Mutating a minibinder against a Bacteroides SH3-fold protein

We begin with a 94-residue minibinder that lays its fourth helix across its target, an SH3 beta-barrel fold-containing protein from Bacteroides, or possibly one domain of that protein. Every structure here is computed, and every verdict on binding comes from a prediction about the interface, not from a measurement.

The target: MKKQRKISLGKQEEWRNKRAKHIVFEKEYTETCAAWMVKRIEALIDYMQYGHAVIAYYKQDGTFCLVRATLRHYETDFGQPYDADKMYTTLVYQDVELQRWNTFRIENFLEWKPVV

The starting design: QIKIIKETPEELEYSKKILIEKLKDLIEFVRKDESLRKYAEEMDEEKKELEEAKSILEIIKILKEKFGGRKNKEVKFRVKTIIAEAYFLLAELQ

Backbone model:
């Protein structure tokens, strides 16, 4: 999170709720499931600032993807810190194996694991 | 946990334990839901097929074939997360 910025706690919670509502709208998952997904995504973004994660998600065409991903080089490559709230329906990551930047839509997220 | 060498009998049994535990949790969710509980016995029987699986890839196949067609949205999601866990276990063995 972030940004502060000067965002009140109500505004931060509003952005988190917008992600959950987006997931419910797109996938018709329960509110509880969507809330869990958003929490995992937030932790993933935080972790990828420092290390690599393995992420499981589906592409828009339905293909299962398992990628080794990071955000460690985002600021160097783009000149500003990653702001997940700016494009709250997508998650940006650098594919470590391919050495290129990619995205996926948050409603297609399944889970992630840290790489030690 | 100790890192497991890929596709040995020890690796398979470790992976089965994790995946069966997740599937048991899902079946318990199904058993407690009034509209879904009628499927719990069938799912218990299908879970036994995972116990007999000879590879993690076979476990993925069973999960897709036996559990992947469920219509309830939360069940569908949770099945997908169990399949994802199986893929995580495969990747860890690489």
């Amino acid at each position: 999170m972030k940004k502060q910025r000067k965002i009140s706690l109500g505004k931060q919670e509003e952005w988190r709720n917008k992600r959950a509502k987006h997931i419910v709208f797109e996938k018709e998952y329960t509110e509880t499931c969507a809330a869990w997904m958003v929490k995992r995504i937030e932790a993933l973004i935080d972790y990828m600032q420092y290390g690599h994660a393995v992420i499981a998600y589906y592409k828009q065409d339905g293909t299962f993807c398992l990628v080794r991903a990071t955000l460690r080089h985002y600021e160097t490559d783009f000149g500003q810190p990653y702001d997940a709230d700016k494009m709250y329906t997508t998650l940006v990551y650098q594919d470590v194996e391919l050495q290129r930047w990619n995205t996926f839509r948050i409603e297609n997220f399944l889970e992630w694991k840290p790489v030690v | 946990q100790i890192k497991i060498i890929k596709e040995t009998p020890e690796e398979l049994e470790y992976s089965k334990k994790i995946l069966i535990e997740k599937l048991k949790d899902l079946i318990e969710f199904v058993r407690k839901d009034e509209s879904l509980r009628k499927y719990a016995e069938e799912m218990d029987e299908e879970k036994k097929e995972l116990e007999e699986a000879k590879s993690i890839l076979e476990i993925i196949k069973i999960l897709k074939e036996k559990f992947g067609g469920r219509k309830n949205k939360e069940v569908k999601f949770r099945v997908k997360t169990i399949i994802a866990e199986a893929y995580f276990l495969l990747a860890e063995l690489q």

At one end of the contact, the binder's K73 lies against the target's E28 and Y29, and its F77 nestles among the target's Y29, C33, W36, M37 and L110. In the middle, the binder's K80 meets the target's Y58 and L110, A84 meets F64 and L110, and Y87 rests on F64. At the other end, the binder's E85 forms a salt bridge with the target's K113, while its F88 occupies a pocket in the target's strands, lined by V54, A56, L66, E111, W112 and K113. Each mutation is in the binder, and each mutant is made from and compared with the current lead, which is at first this design.

1. The first mutant combines F77H and T81V, and it is a better predicted binder than the start. Histidine gives up the phenylalanine's contacts with the target's C33, W36 and L110, but stays against Y29 and M37 and adds a hydrogen bond to Y29. Valine, a nonpolar counterpart of threonine, settles onto the target's L110, which T81 only grazed. Nearby, the binder's E74 gains a hydrogen bond to the backbone of the target's T30, although the binder's E85 comes close to the like-charged E111 on the target. Either mutation could plausibly help, and we cannot divide the credit. Both are carried forward in the current lead.

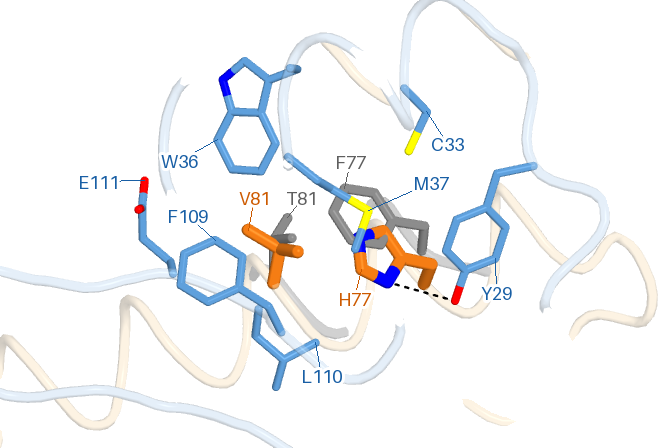
F77H and T81V beside the target's Y29, M37 and L110, with old side chains in gray, new ones in orange and target residues in blue. Dashes in these pictures mark polar contacts in a single prediction; the text counts only contacts that most of the models share.

2. With F88V, predicted binding is weaker. Phenylalanine reaches all around the strand pocket, whereas valine touches only the target's V54 and K113. New contacts elsewhere, including a salt bridge from the binder's K22 to the target's E111, do not make up the difference. Valine is probably too short to fill the site.

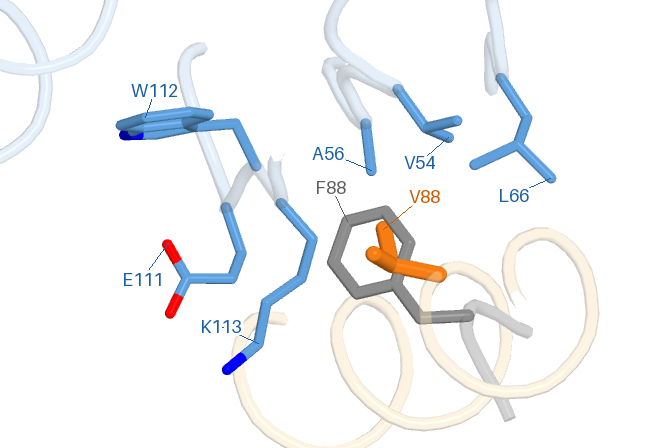
F88V among the target's V54, A56, L66 and W112.

3. Next come H77I and F88P, which together score far below the current lead. The prediction finds no reliable placement for the binder, so we have no new contacts to read. Isoleucine cannot make the histidine's hydrogen bond to the target's Y29, and proline both removes the ring from the pocket and tends to disrupt a helix. Either could be responsible.

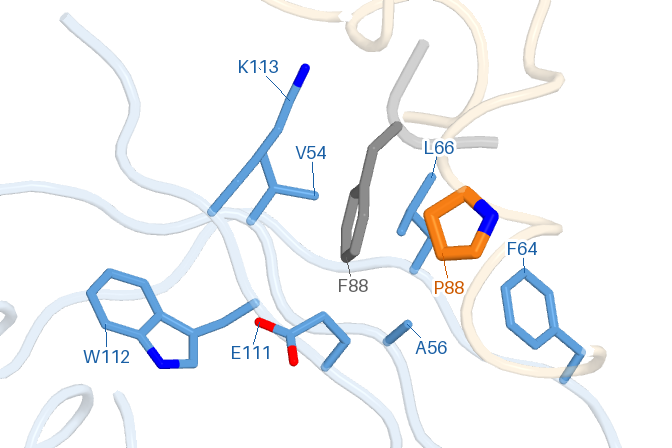
F88P with the target's V54, A56, F64, L66 and W112.

4. K80H gives a poorer predicted binder. The long lysine lies along both Y58 and L110 of the target; histidine hydrogen-bonds to Y58 but no longer reaches L110. The binder also loses the bond from E74 to the target's T30 backbone and the salt bridge from E85 to the target's K113, while picking up a few contacts elsewhere. The new hydrogen bond seems not to repay those losses.

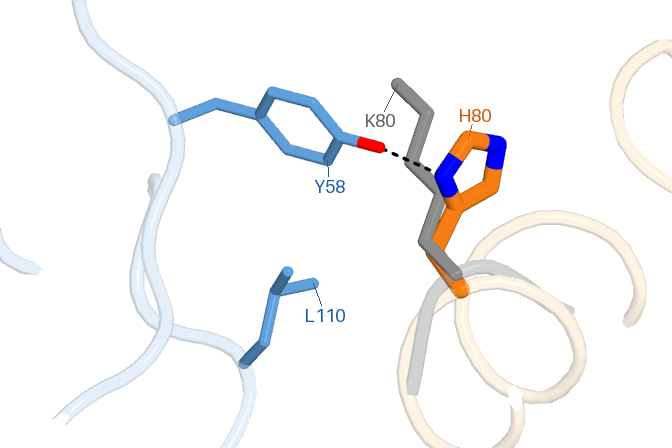
K80H next to the target's Y58 and L110.

5. Pairing E74V with Y87K leaves predicted binding about the same. Valine keeps the glutamate's contact with the target's T30 and C33 but cannot hydrogen-bond to T30. Lysine, like the tyrosine before it, leans on the target's F64, presumably through its hydrocarbon stem. The salt bridge to the target's K113 passes from the binder's E85 to its E92. Both positions may have some latitude, or a gain may be masking a loss. Neither mutation is kept.

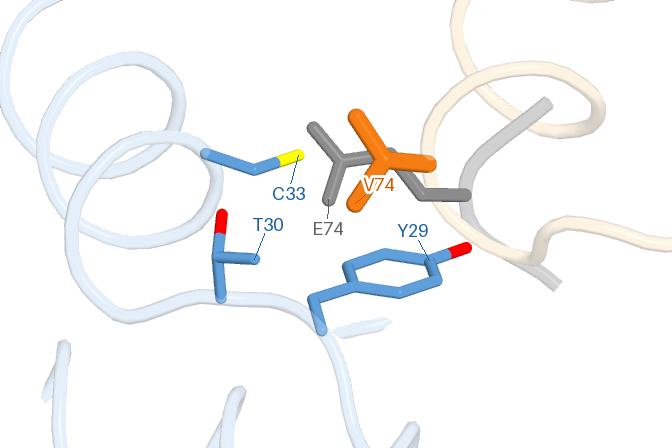
E74V beside the target's Y29, T30 and C33.

6. The mutant carrying V81F and Y87L is a much poorer predicted binder. Where valine sat on the target's L110, phenylalanine meets C33 and W36, and leucine at 87 touches the target's A56 as well as F64. The binder as a whole moves, and its E74 loses hold of the target's T30. A bulky ring at 81 may be pushing the helix out of place, but we cannot separate its effect from the leucine's.

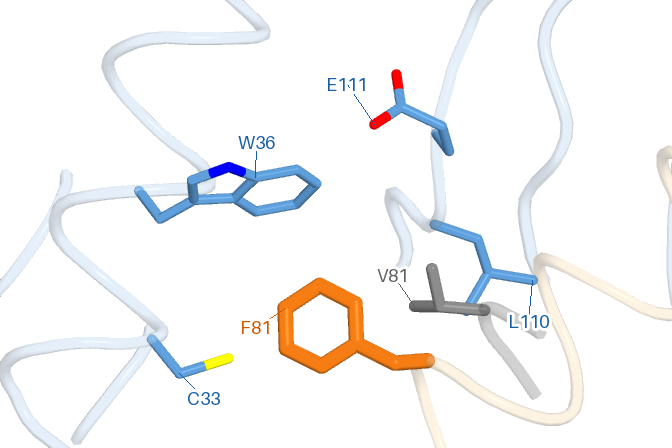
V81F near the target's C33, W36 and L110.

7. H77I together with K80I makes predicted binding far weaker. No trustworthy complex emerges. In the current lead, H77 hydrogen-bonds to the target's Y29 and K80 spans the target's Y58 and L110. Isoleucine offers neither the polar group of the first nor the reach of the second, which may matter more than its added hydrophobicity.

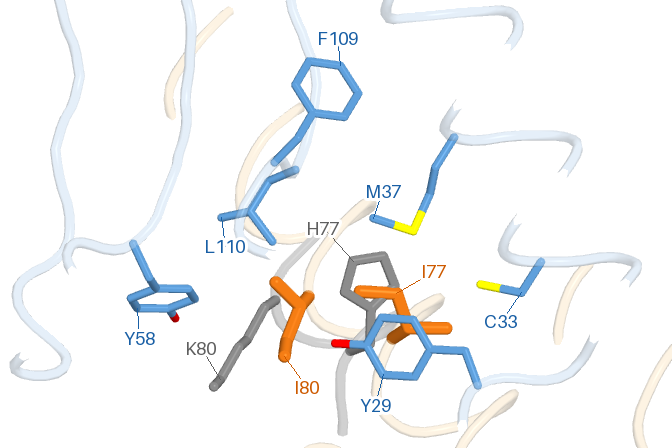
H77I and K80I with the target's Y29, M37, Y58 and L110.

8. Now take E74Y with Y87F: this mutant scores far below the current lead, and its position on the target is uncertain. Phenylalanine keeps the ring that lay against the target's F64, dropping only a hydroxyl. Tyrosine at 74 is the more drastic change, putting a large ring where glutamate bonded to the target's T30. That makes it the likelier cause, though this pair cannot establish it.

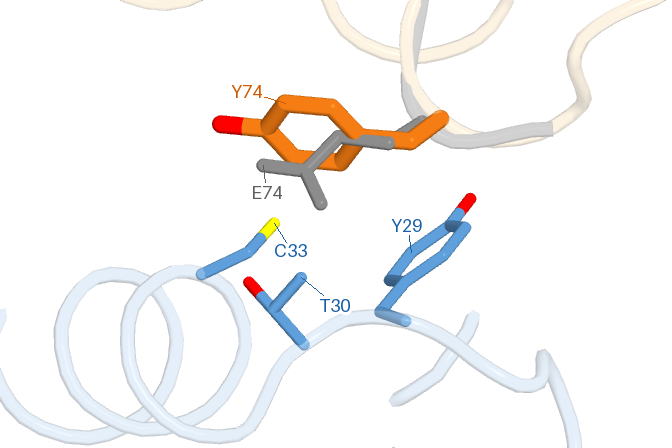
E74Y near the target's Y29, T30 and C33.

9. For H77R with Y87L, predicted binding is much weaker. Arginine still lies against the target's Y29 and M37, but trades the hydrogen bond to Y29 for bonds to the backbone of F109 and L110. Leucine maintains contact with the target's F64, while the binder's A84 comes away from the target's L110. These modest changes do not readily explain so large a drop. Y87L also appears in mutant 6, so it is a suspect alongside the arginine.

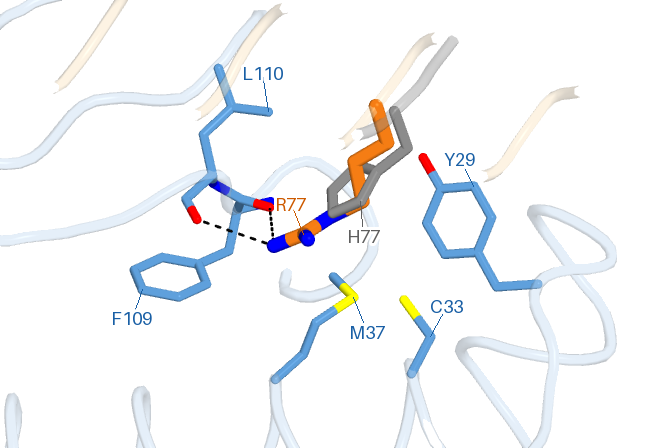
H77R among the target's Y29, M37, F109 and L110.

10. F88Y, the addition of a single hydroxyl, yields a far poorer predicted binder. Tyrosine keeps all the phenylalanine's pocket contacts and adds hydrogen bonds to the backbone of the target's V54, A56 and E111, so the contacts alone would suggest a gain. One possibility is that the pocket is too tight for the extra atom, or that taking a hydroxyl out of water costs more than these bonds return.

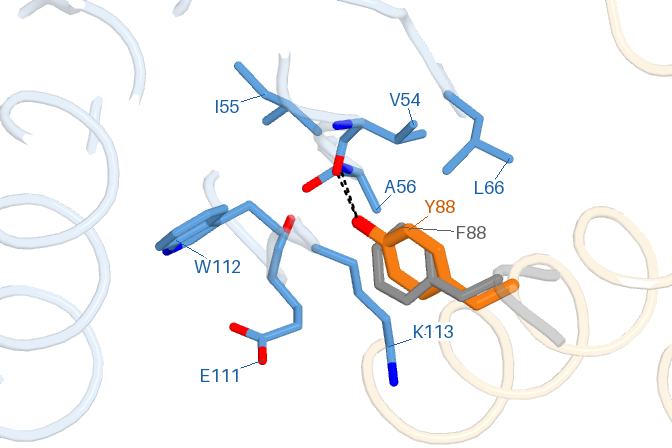
F88Y among the target's V54, A56, L66, E111 and W112.

11. A84S scores below the current lead. Serine retains the alanine's contact with the target's L110 and adds one with F64, and the binder's E85 is no longer close to the target's E111. None of that accounts for a loss. Perhaps a hydroxyl is unwelcome between these nonpolar side chains, and serine also supports a helix less well than alanine.

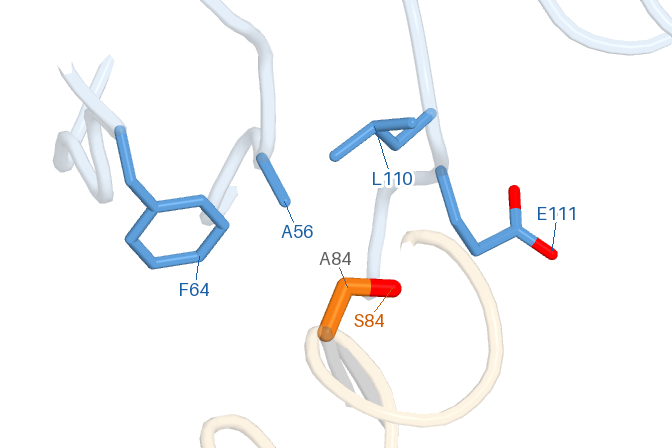
A84S beside the target's A56, F64 and L110.

12. When H77V accompanies K80I, the result is a much poorer predicted binder, with no dependable binding arrangement. As in mutant 7, the groups that bonded to the target's Y29 and stretched across its Y58 and L110 give way to beta-branched, nonpolar side chains. Both mutants contain K80I, so we still cannot say which position matters more.

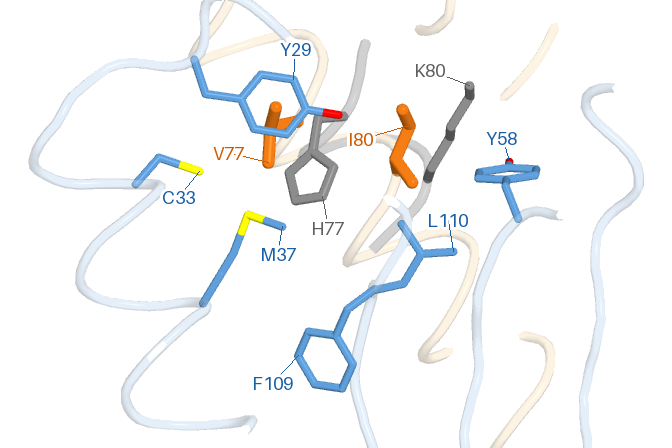
H77V and K80I with the target's Y29, M37, Y58 and L110.

13. The combination of E74I and E85Q scores far below the current lead. Isoleucine touches the target's T30, but the hydrogen bonds there and the contact with C33 are gone. Neutral glutamine removes the like-charge pairing with the target's E111, which it hardly brushes, but also the salt bridge to K113. Mutant 5 loses the T30 bonds without a net penalty, and there the binder's E92 takes over that bridge. The unreplaced bridge may therefore contribute here, though neither mutation is tested alone.

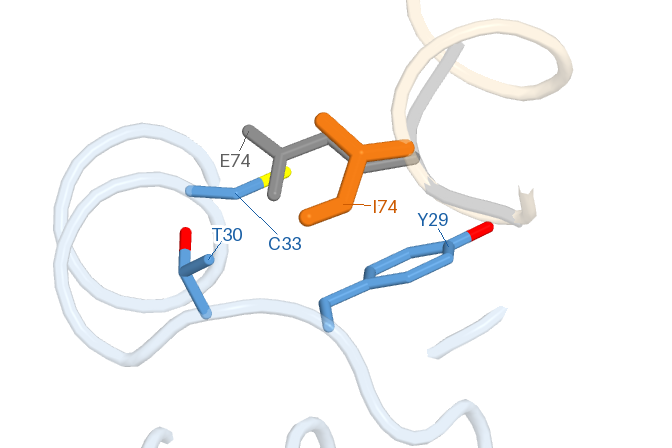
E74I next to the target's Y29, T30 and C33.

14. A84E makes predicted binding far weaker, and the binder can no longer be placed with confidence. Alanine fits closely against the target's L110. Glutamate would bring bulk and charge to that nonpolar spot, near the target's own acidic E111. Taken with the serine result, this suggests that position 84 suits something small and nonpolar.

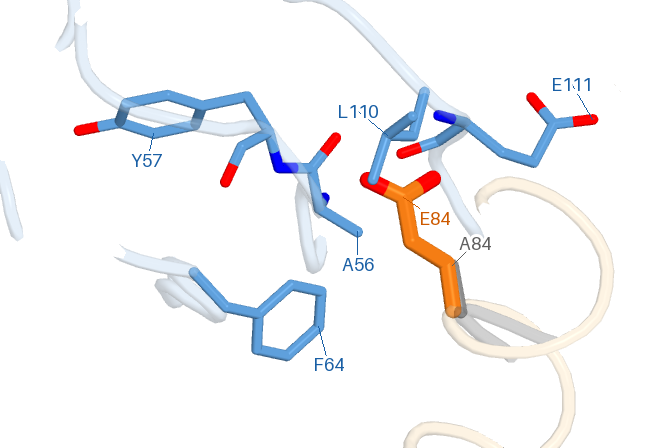
A84E, laid onto the earlier design's pose, with the target's A56, F64, L110 and E111.

15. With M43L and E74Y, we get a far poorer predicted binder and no well-defined complex. M43, in the binder's second helix, has no consistent contact with the target, although changing it could affect the binder's own fold. Tyrosine again displaces the glutamate that bonds to the target's T30. Seeing the same outcome as in mutant 8 with a different partner strengthens the suspicion against E74Y without proving it.

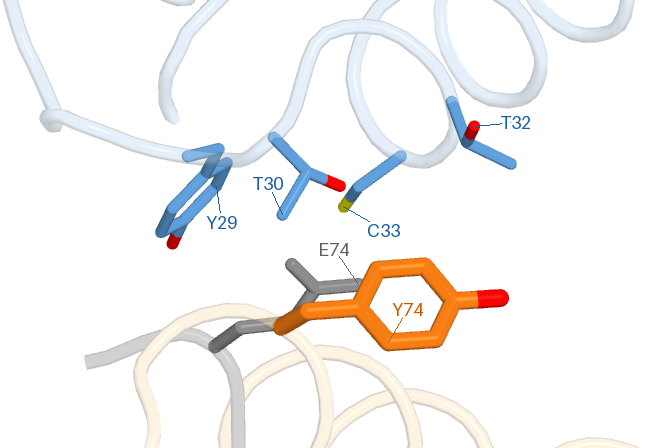
E74Y with the target's Y29, T30, T32 and C33.

16. With F88L, predicted binding is stronger. Leucine gives up contact with the target's A56 but keeps V54, L66, E111, W112 and K113, and the binder's neighboring L89 now rests against the target's K113. Leucine reaches farther than valine, has no polar group to bury and favors a helix, so it may simply fit more comfortably than the ring. This mutant becomes the current lead, carrying F77H, T81V and F88L.

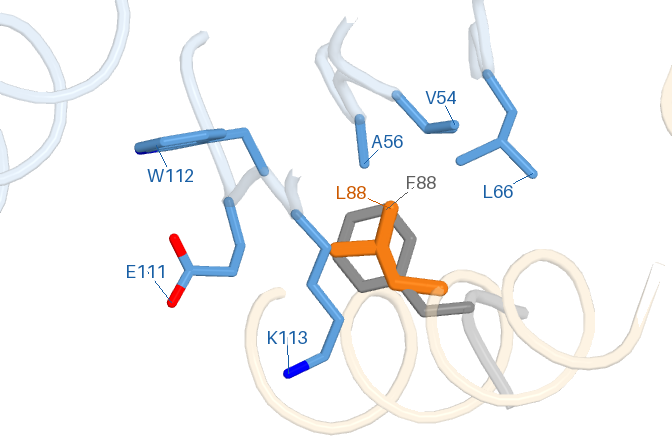
F88L among the target's V54, A56, L66 and W112.

17. K73R scores level with the current lead. Lysine forms a salt bridge with the target's E28, and arginine preserves it while lying more closely against that residue. Either positive side chain appears to serve, and K73 stays.

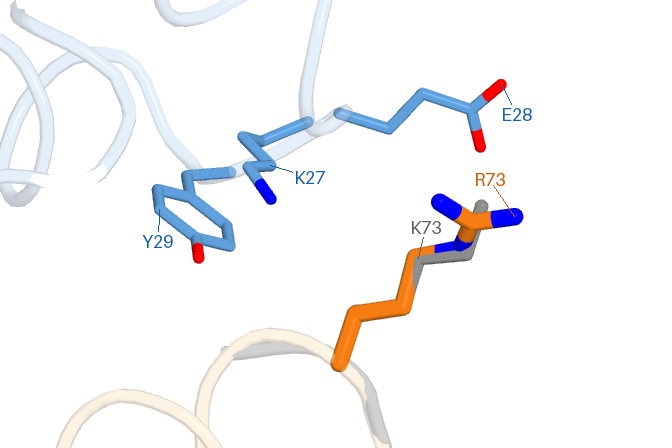
K73R beside the target's K27, E28 and Y29.

18. L88H is a much poorer predicted binder. Histidine touches only the target's V54 and K113, losing the leucine's contacts with L66, E111 and W112, and the binder's L89 leaves the target's K113. As with tyrosine, a ring bearing polar atoms seems ill suited to this largely nonpolar pocket.

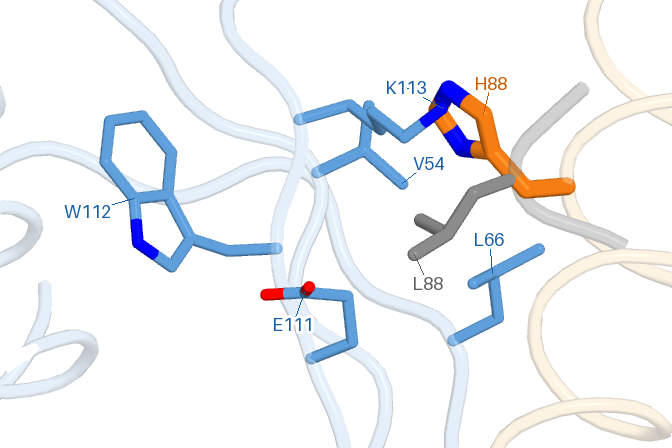
L88H among the target's V54, L66, W112 and K113.

19. L88G scores far below the current lead, and the prediction cannot settle on where the binder sits. Glycine leaves nothing to fill the space by the target's V54, L66 and W112, and it makes a helix more flexible. Both effects probably work against it.

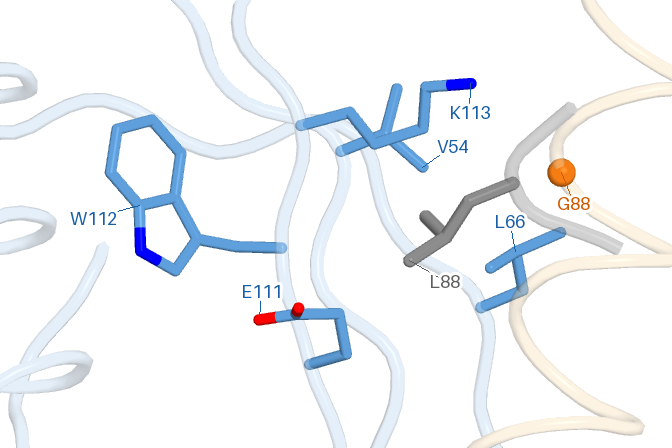
L88G with the target's V54, L66, W112 and K113.

The best design overall is mutant 16, with F77H, T81V and F88L. It is a far better predicted binder than the start, and its interface is modelled with confidence.

The final sequence: QIKIIKETPEELEYSKKILIEKLKDLIEFVRKDESLRKYAEEMDEEKKELEEAKSILEIIKILKEKFGGRKNKEVKHRVKVIIAEAYLLLAELQ

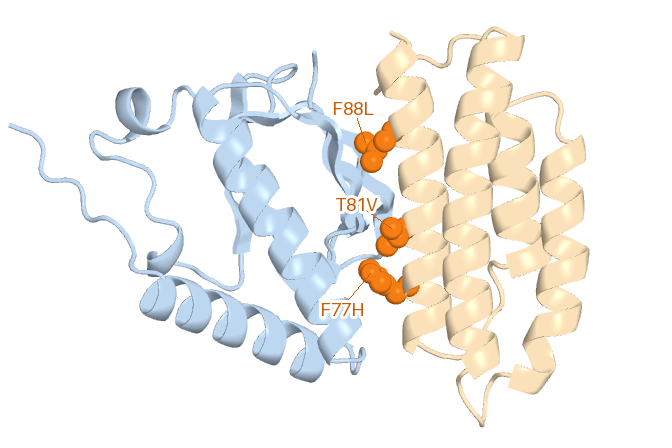
The whole final complex, with the target in pale blue, the binder in pale orange and the side chains that differ from the start as orange spheres.

So what does this target want? The predictions favor a helix that runs from the target's E28 to T30 loop across to its strand pocket. The clearest preference is at binder position 88, where a medium-sized, nonpolar side chain suits the target's V54, L66 and W112. Leucine does best, phenylalanine comes next, and valine, glycine, histidine and tyrosine all fall short. In the middle, the predictions favor alanine at 84 over serine or glutamate, and lysine at 80 over histidine beside the target's Y58.

Other preferences rest on paired mutations and are less certain. Histidine at 77, bonding to the target's Y29, and valine at 81, against the target's L110, are favored together. Glutamate at 74 by the target's T30 and tyrosine at 87 on the target's F64 are reasonable to keep, though the valine and lysine pair is tolerated. At 73, either lysine or arginine pairs with the target's E28.

The predictions argue against polar groups at 84 and 88, and more tentatively against large rings at 74 and 81, leucine at 87, and beta-branched residues at 77 and 80 together. Added hydrogen bonds are no guarantee of stronger predicted binding; the fit of each side chain to its site appears to count for more.